# A minibinder against a Leptospira weilii immunity protein

The site on the Immunity protein 35 domain-containing protein from Leptospira weilii posed a mixed chemical problem. Aromatic and aliphatic side chains lay among serines, an asparagine and stretches of loop backbone, so a binder had to cover nonpolar surface without stranding polar groups away from water.

Target sequence: MDLIAATEVAKQFIARQNTHDLALNGIPLEHGHVFSFNYNSAKYLSTNKFSDMLVGHGPCLIDKSTEEVIEYGSAFSVEHAVQDYCLKMGYIKTNPT

Starting minibinder, 63 residues: QSFFFDYLQGKLSLSEIEREFRRQFPRVDDDSFKEIFDIIEQEEDPQERKSLVKAAYQFLAAQ

Predicted structure:
Amino acid sequence: MDLIAATEVAKQFIARQNTHDLALNGIPLEHGHVFSFNYNSAKYLSTNKFSDMLVGHGPCLIDKSTEEVIEYGSAFSVEHAVQDYCLKMGYIKTNPT
Amino acid sequence: QSFFFDYLQGKLSLSEIEREFRRQFPRVDDDSFKEIFDIIEQEEDPQERKSLVKAAYQFLAAQ
Repeated sequence: MDLIAATEVAKQFIARQNTHDLALNGIPLEHGHVFSFNYNSAKYLSTNKFSDMLVGHGPCLIDKSTEEVIEYGSAFSVEHAVQDYCLKMGYIKTNPT
Repeated sequence: QSFFFDYLQGKLSLSEIEREFRRQFPRVDDDSFKEIFDIIEQEEDPQERKSLVKAAYQFLAAQ
């Protein structure tokens, strides 16, 4: 899965949410086995006003091999979500080598 | 950082959180902090306050 395909998957996920006019906040970022993406309201992304920001969602990942979106809770940073997912899937190990 | 949000929400007052954010983002102007923290202070629901504090950090980090 390349960046173009990841962007389409992220856009399709956002379109399915049905609750706000949502848009990608930048392009997806690659983290080896996964992409991450951010989204918010189209209003916030155009105004850059804190009062327009949607809150309460966590990081979203895309598995490059399964092409599935994985939603993490708001308690996770992107970095912690990537590590947690890749460890659970066996893509990375805990041992330093 | 998730531990950062948990520590702030459970262990610090809102004024202490503002002081910490001002220290971490010294390039952001005073009026921006006042506007952000006025919005947070008006929220009465503790869970929504947590979400707003996290959003404020993300917003400030993106500036």

All structures and binding effects described here came from computational prediction, not from experiments.

In the starting design, binder Ile36 and Ile39 on helix 3 joined Leu52, Ala55, Ala56 and Phe59 on helix 4 around target Phe50. The binder's terminal Gln63 hydrogen-bonded to target Asn48. Each trial introduced two mutations into the template, meaning the best design up to that point, so explanations that single out one mutation are inferences.

## The helices around target Phe50

Trial 1 combined Ser51→Ile and Ala56→Phe on helix 4. Set against the template, the variant was predicted to be a far weaker binder. Binder Ser51 had grazed target Val55 and Gly56, while Ala56 had rested against target Phe50. The variant could not be placed reliably, so its contacts were unknown. A phenyl ring added at position 56 may have taken up the room needed by the target's own ring. The template was kept.

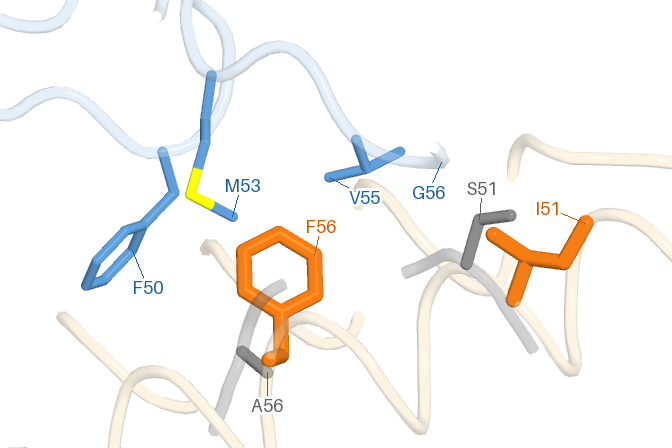
Ser51→Ile and Ala56→Phe near target Phe50, Val55 and Gly56, with old side chains in gray, new ones in orange and target residues in blue. In every panel, a dashed line is a polar contact in that particular model; a bond that most other predictions lack is treated as absent in the text.

Trial 2 paired Ile36→Gln on helix 3 with Ala55→Leu on helix 4. After these mutations, the binder was expected to bind much more loosely. Ile36 had contacted target Phe50, and Ala55 had fitted against target Phe50, Met53 and Val55. No dependable binding arrangement emerged. Glutamine plausibly made a nonpolar contact too polar, and leucine may have crowded a close approach. Neither was retained.

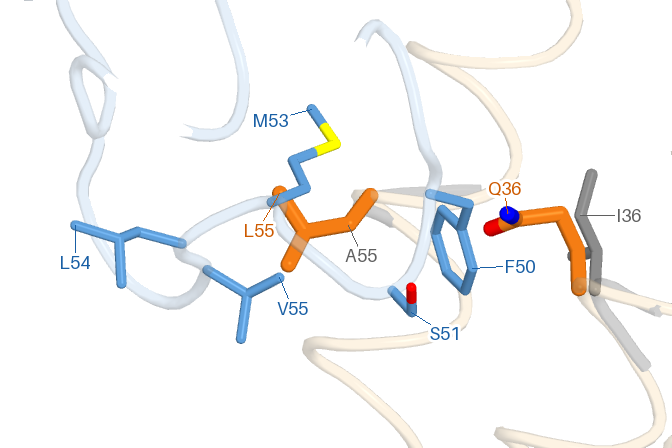
Ile36→Gln and Ala55→Leu, with the variant laid onto the template's pose, beside target Phe50, Met53 and Val55.

## Helix 4 and the tail, from target Asn48 to Ser74

Trial 3 introduced Phe59→Tyr and Gln63→His near the binder's C-terminus. Carrying them, the binder formed a modelled interaction weaker than the template's. Phe59 had lain against target Tyr44, Asn48 and Phe50. Tyr59 kept both aromatic neighbours and hydrogen-bonded to the Asn48 backbone, while His63 preserved the hydrogen bond to target Asn48 and also leaned on it. These contacts did not explain the decline, and the template stayed.

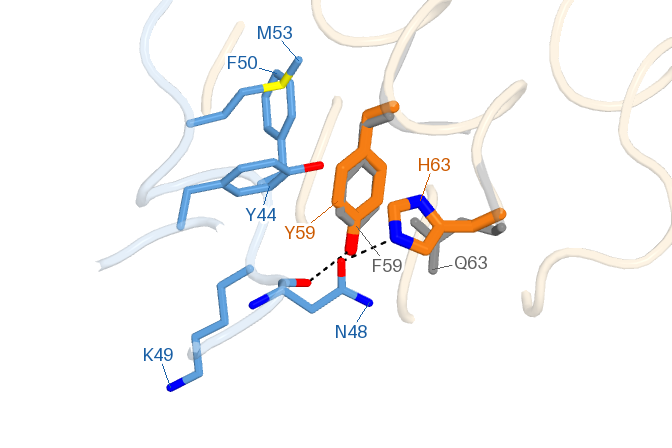
Phe59→Tyr and Gln63→His with target Tyr44, Asn48 and Phe50.

Trial 4 made Glu48→Arg and Ser51→Asp on helix 4. This variant was predicted to bind more tightly than the template. Where binder Ser51 had only brushed target Val55 and Gly56, Asp51 settled against both and hydrogen-bonded to target Ser74. Arg48 lightly touched target Val55, whereas Glu48 had had no stable contact. A short carboxylate is a good acceptor for a serine, which made Asp51 the likelier contributor, though its effect was not isolated. Both mutations entered the template.

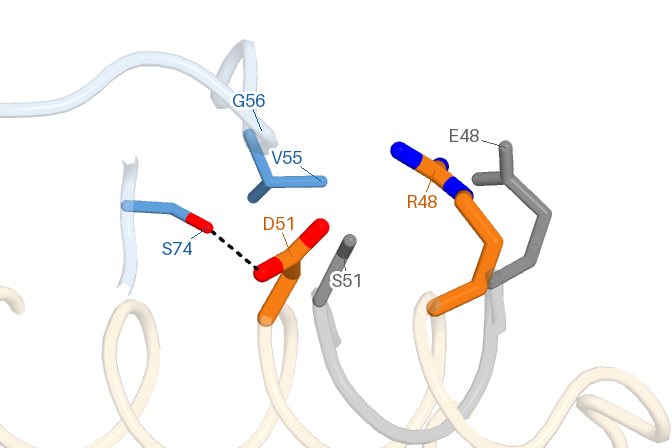
Glu48→Arg and Ser51→Asp with target Val55, Gly56 and Ser74.

## The target's Ser74 loop and Phe50 ring

Trial 5 tested Ile36→Phe with Lys54→Asp. The variant was expected to bind far less avidly than the template. Lys54, on helix 4, had hydrogen-bonded to the backbone of target Ser74 and Phe76. Asp54, whose carboxylate cannot donate to backbone carbonyls, made no lasting contact. Phe36 still met target Phe50 as isoleucine had, but binder Leu52 lost that ring and Asp51 lost target Gly56. This suggested a disturbance along helix 4, and the pair was dropped.

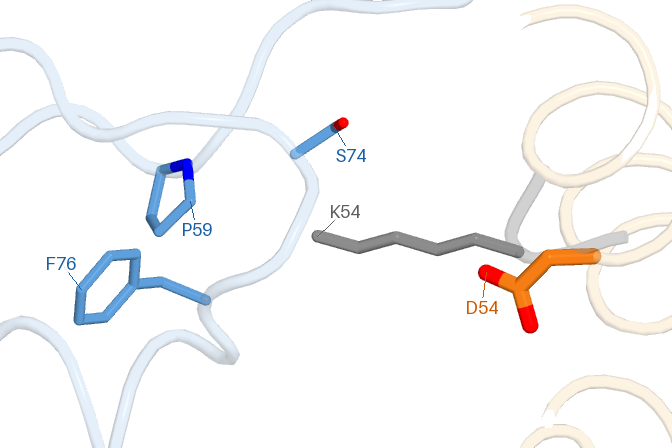
Lys54→Asp with target Pro59, Ser74 and Phe76.

Trial 6 brought Arg48→Val and Lys54→Gly. The computed outcome was a strongly destabilized complex. Val48 gave up the light contact with target Val55, and Gly54 merely skimmed target Ser74 in place of lysine's hydrogen bonds. The binder shifted, separating its Leu52 from target Val55 and its Phe59 from target Lys49. Removing the side chain at 54 may have released an anchor and loosened the helix. The template was unchanged.

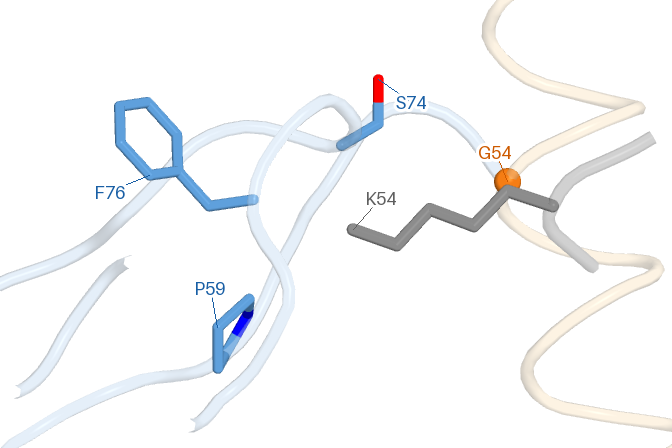
Lys54→Gly beside target Pro59, Ser74 and Phe76.

Trial 7 joined Ile39→Thr on helix 3 with Arg48→Val. Compared with the template, this was a much weaker predicted binder. Ile39 had covered target Phe50 and Ser51, but the smaller, more polar threonine reached only Phe50. Val48 grazed target Val55 as arginine had. Binder Glu35 gained a hydrogen bond to target Ser51, and Ile40 gained contact with target Phe50. Meanwhile, binder Asp51 lost target Gly56, and Ala55 lost target Met53 and Val55. The gains on helix 3 apparently could not repay the losses, and the template stood.

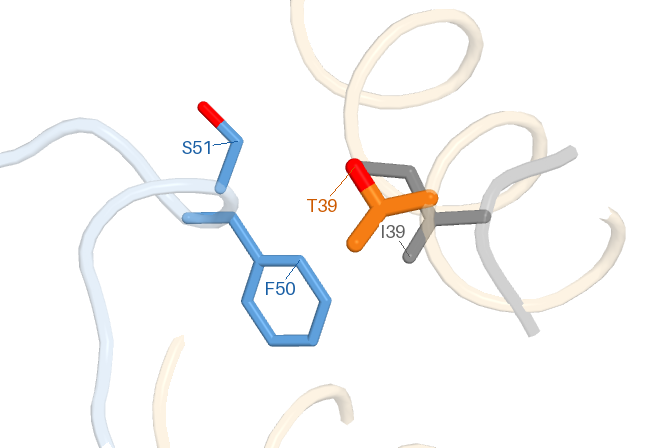
Ile39→Thr with target Phe50 and Ser51.

Trial 8 made Lys54→Arg and Ala56→Gly. After these mutations, the binder was predicted to bind more loosely. Arg54 kept the positive charge but lost the hydrogen bonds to the target backbone, only brushing Ser74, which suggested that charge alone could not replace lysine's geometry. Without alanine's methyl group, Gly56 scarcely reached target Phe50. Neither mutation was carried forward.

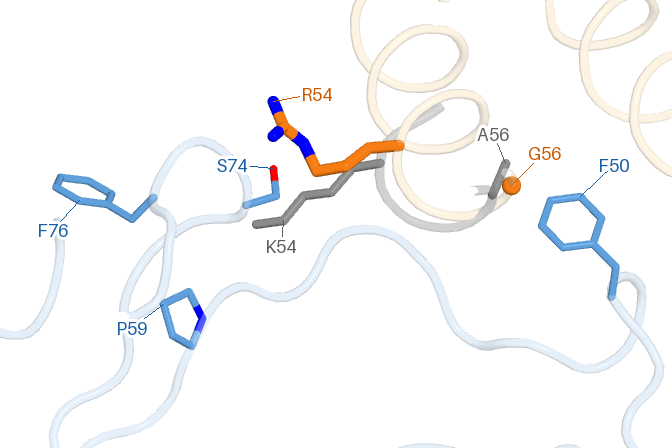
Lys54→Arg and Ala56→Gly with target Phe50, Ser74 and Phe76.

Trial 9 combined Ile36→Lys and Asp51→Thr. With them, the binder's computed interaction was far weaker than the template's. No trustworthy placement was found. Lysine would have put a charge where isoleucine had covered target Phe50. Threonine, branched and less suited to a helix, may have failed to reproduce aspartate's fit against target Val55, Gly56 and Ser74. The template was kept.

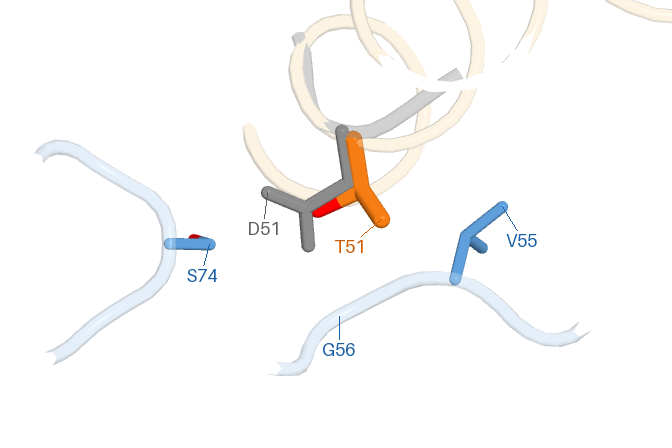
Asp51→Thr, with the variant laid onto the template's pose, near target Val55, Gly56 and Ser74.

## Helix 4 beside target Tyr44 and Met53

Trial 10 introduced Ala55→Gly and Phe59→His. This variant was expected to bind more tightly than the template. His59 kept phenylalanine's contacts with target Tyr44, Asn48 and Phe50, gave up Lys49, and added a hydrogen bond to Tyr44. Imidazole offers both a flat face and polar nitrogens, which plausibly suited this partly polar, aromatic corner. Ala55 had pressed on target Met53 and Val55, whereas Gly55 only skimmed them and Phe50. The glycine might have eased crowding or simply been tolerated. Both mutations entered the template.

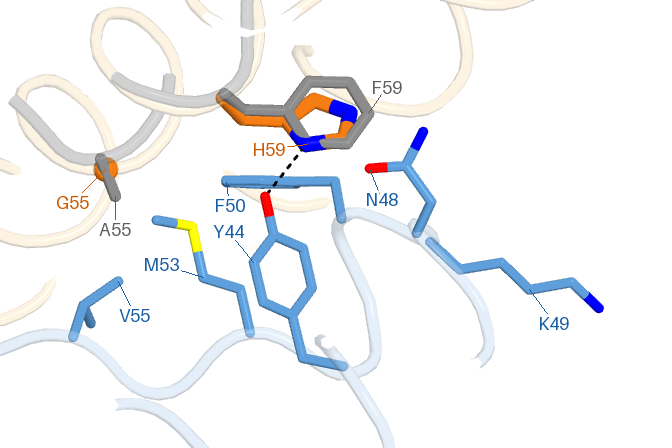
Ala55→Gly and Phe59→His with target Tyr44, Asn48, Phe50, Met53 and Val55.

Trial 11 tested Ala56→Tyr with His59→Val. The variant was predicted to bind much less avidly than the template. Its position on the target was too uncertain to assign contacts. Valine could supply neither histidine's ring nor its hydrogen bond to target Tyr44, and tyrosine was probably too large for alanine's place against target Phe50. Both were discarded.

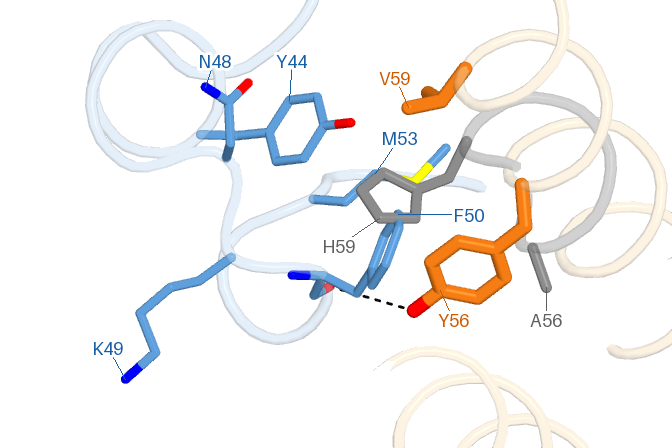
Ala56→Tyr and His59→Val with target Tyr44, Asn48 and Phe50.

## The flanks of helix 3 and the face of helix 4

Trial 12 paired Ile40→Met with Lys54→Tyr. The computed outcome was a complex of about the same stability. Met40 lost isoleucine's faint contact with target Phe50. Tyr54 exchanged lysine's backbone hydrogen bonds for packing against target Ser74 and Ala75, so a broad ring may have offered another way to hold this loop. With no clear gain, the template kept Ile40 and Lys54.

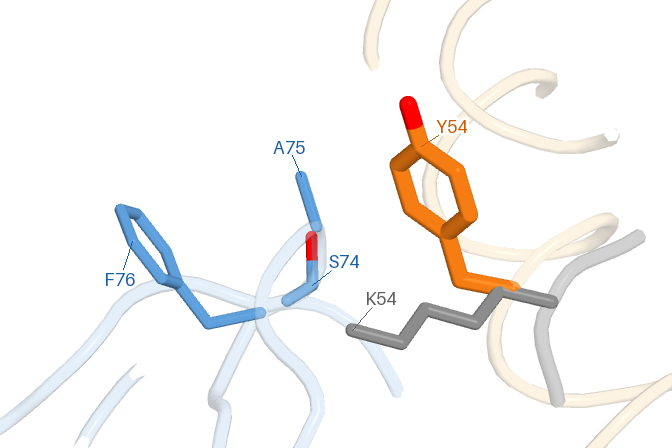
Lys54→Tyr with target Ser74, Ala75 and Phe76.

Trial 13 made Glu35→Leu and Gly55→Asp. Set against the template, the variant was modelled as a far weaker binder. It had no reliable bound arrangement. Since Glu35 had made no steady contact in the template, suspicion fell mainly on Asp55, which would have pushed a carboxylate toward the nonpolar target Phe50, Met53 and Val55 that glycine had skimmed. The template stayed.

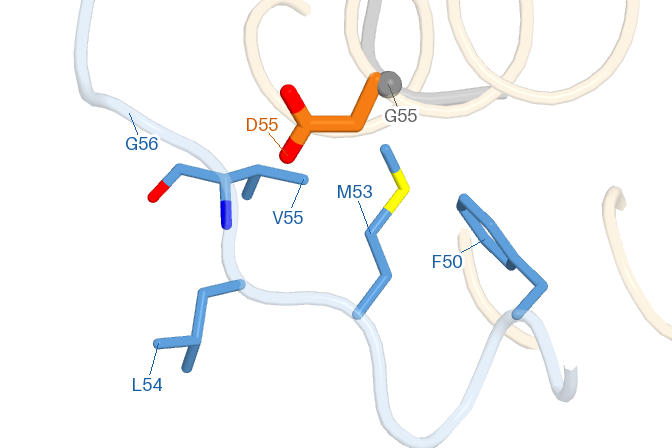
Gly55→Asp, with the variant laid onto the template's pose, beside target Phe50, Met53 and Val55.

Trial 14 combined Ala56→Leu and His59→Met. After these mutations, the binder was expected to bind far more loosely. Leu56 still contacted target Phe50, now joined by binder Ile40. Met59 lay against target Tyr44, Phe50 and Met53 but lacked histidine's hydrogen bond to Tyr44 and its contact with Asn48. Binder Gln63 also lost its hydrogen bond to target Asn48. Added nonpolar contact seemed a poor substitute for these polar links, and the pair was dropped.

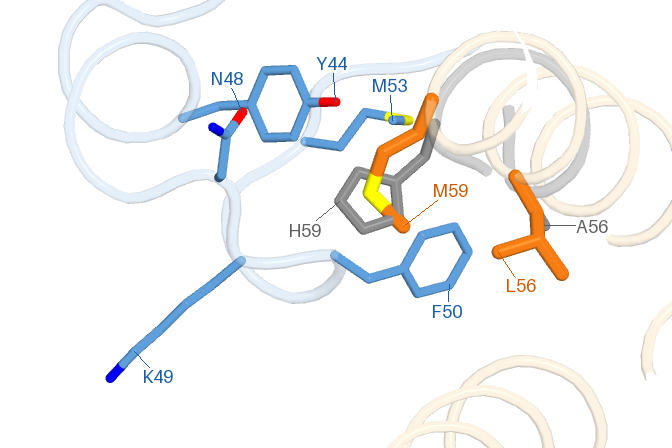
Ala56→Leu and His59→Met with target Tyr44, Asn48, Phe50 and Met53.

Trial 15 introduced Asp51→Met and Gly55→Leu. Carrying them, the binder formed a much weaker predicted interaction than the template. Met51 retained target Val55 but lost Gly56 and the hydrogen bond to Ser74. Leu55 met target Met53 and Val55 more fully than glycine had, yet binder Leu52 lost both target Phe50 and Val55. The larger side chains may have propped helix 4 away from the surface. Neither was retained.

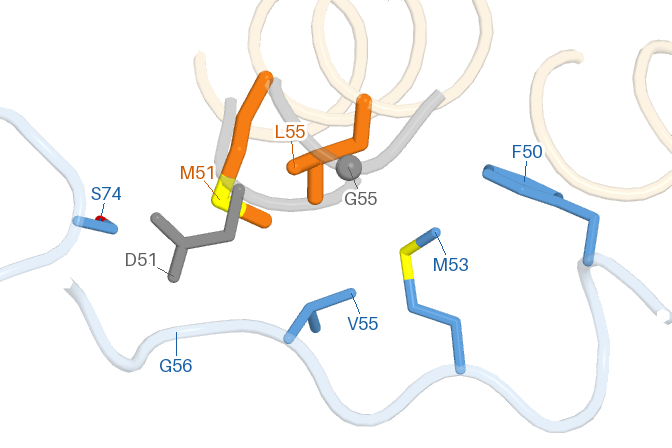
Asp51→Met and Gly55→Leu with target Phe50, Met53, Val55, Gly56 and Ser74.

Trial 16 tested Asp51→Gly with Lys54→Met. This variant was predicted to bind far less tightly than the template. Gly51 only grazed target Val55, and Met54 only grazed target Ser74. The hydrogen bonds from both positions to the target's Ser74 loop were gone with little packing to replace them, which probably accounted for the decline. The template was kept.

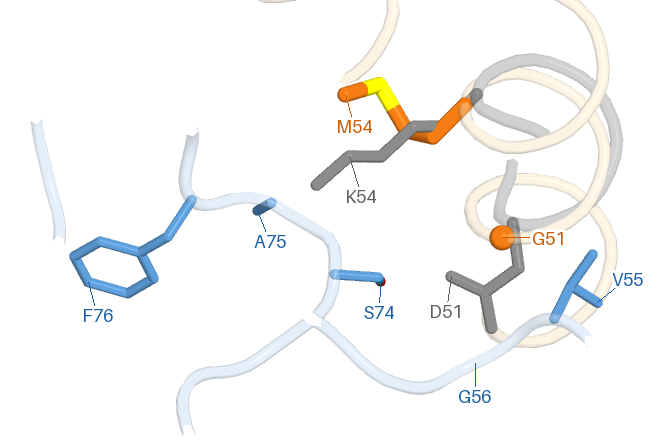
Asp51→Gly and Lys54→Met with target Val55, Gly56, Ser74 and Phe76.

## The whole interface

The best design came from trial 10 and carried Glu48→Arg, Ser51→Asp, Ala55→Gly and Phe59→His. It was predicted to bind far better than the starting design, and its interface was modelled with confidence.

Final sequence: QSFFFDYLQGKLSLSEIEREFRRQFPRVDDDSFKEIFDIIEQEEDPQRRKDLVKGAYQHLAAQ

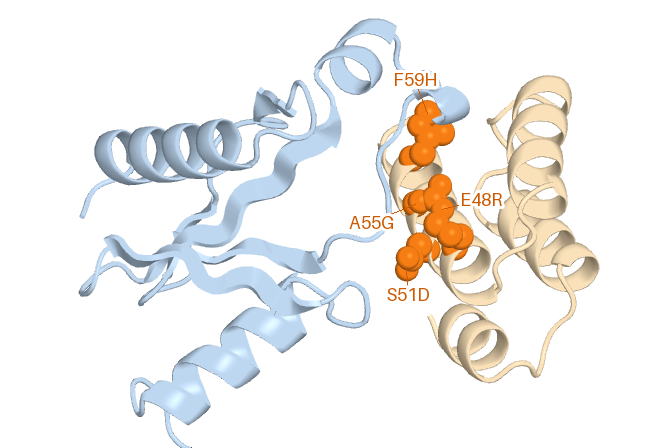
The final complex, with the target in pale blue, the binder in pale orange and side chains that differ from the start as orange spheres.

Within the limits of paired mutations, the predictions favored an aliphatic cradle for target Phe50, built from binder Ile36, Ile39, Leu52 and Ala56, with a very small residue at position 55. Around it they favored specific hydrogen bonds: binder Asp51 to target Ser74, Lys54 to the backbone of target Ser74 and Phe76, His59 to target Tyr44, and Gln63 to target Asn48. Tyrosine appeared to be a workable alternative at 54.

The predictions disfavored variants with bulk at binder positions 55 or 56, charge at 55, glycine at 56, polar residues at 36 or 39, or phenylalanine at 36. They also disfavored trading Asp51 or His59 for nonpolar side chains. Overall, they favored a close fit around target Phe50 bordered by hydrogen bonds, with new contacts added only where the existing ones on helix 4 largely survived.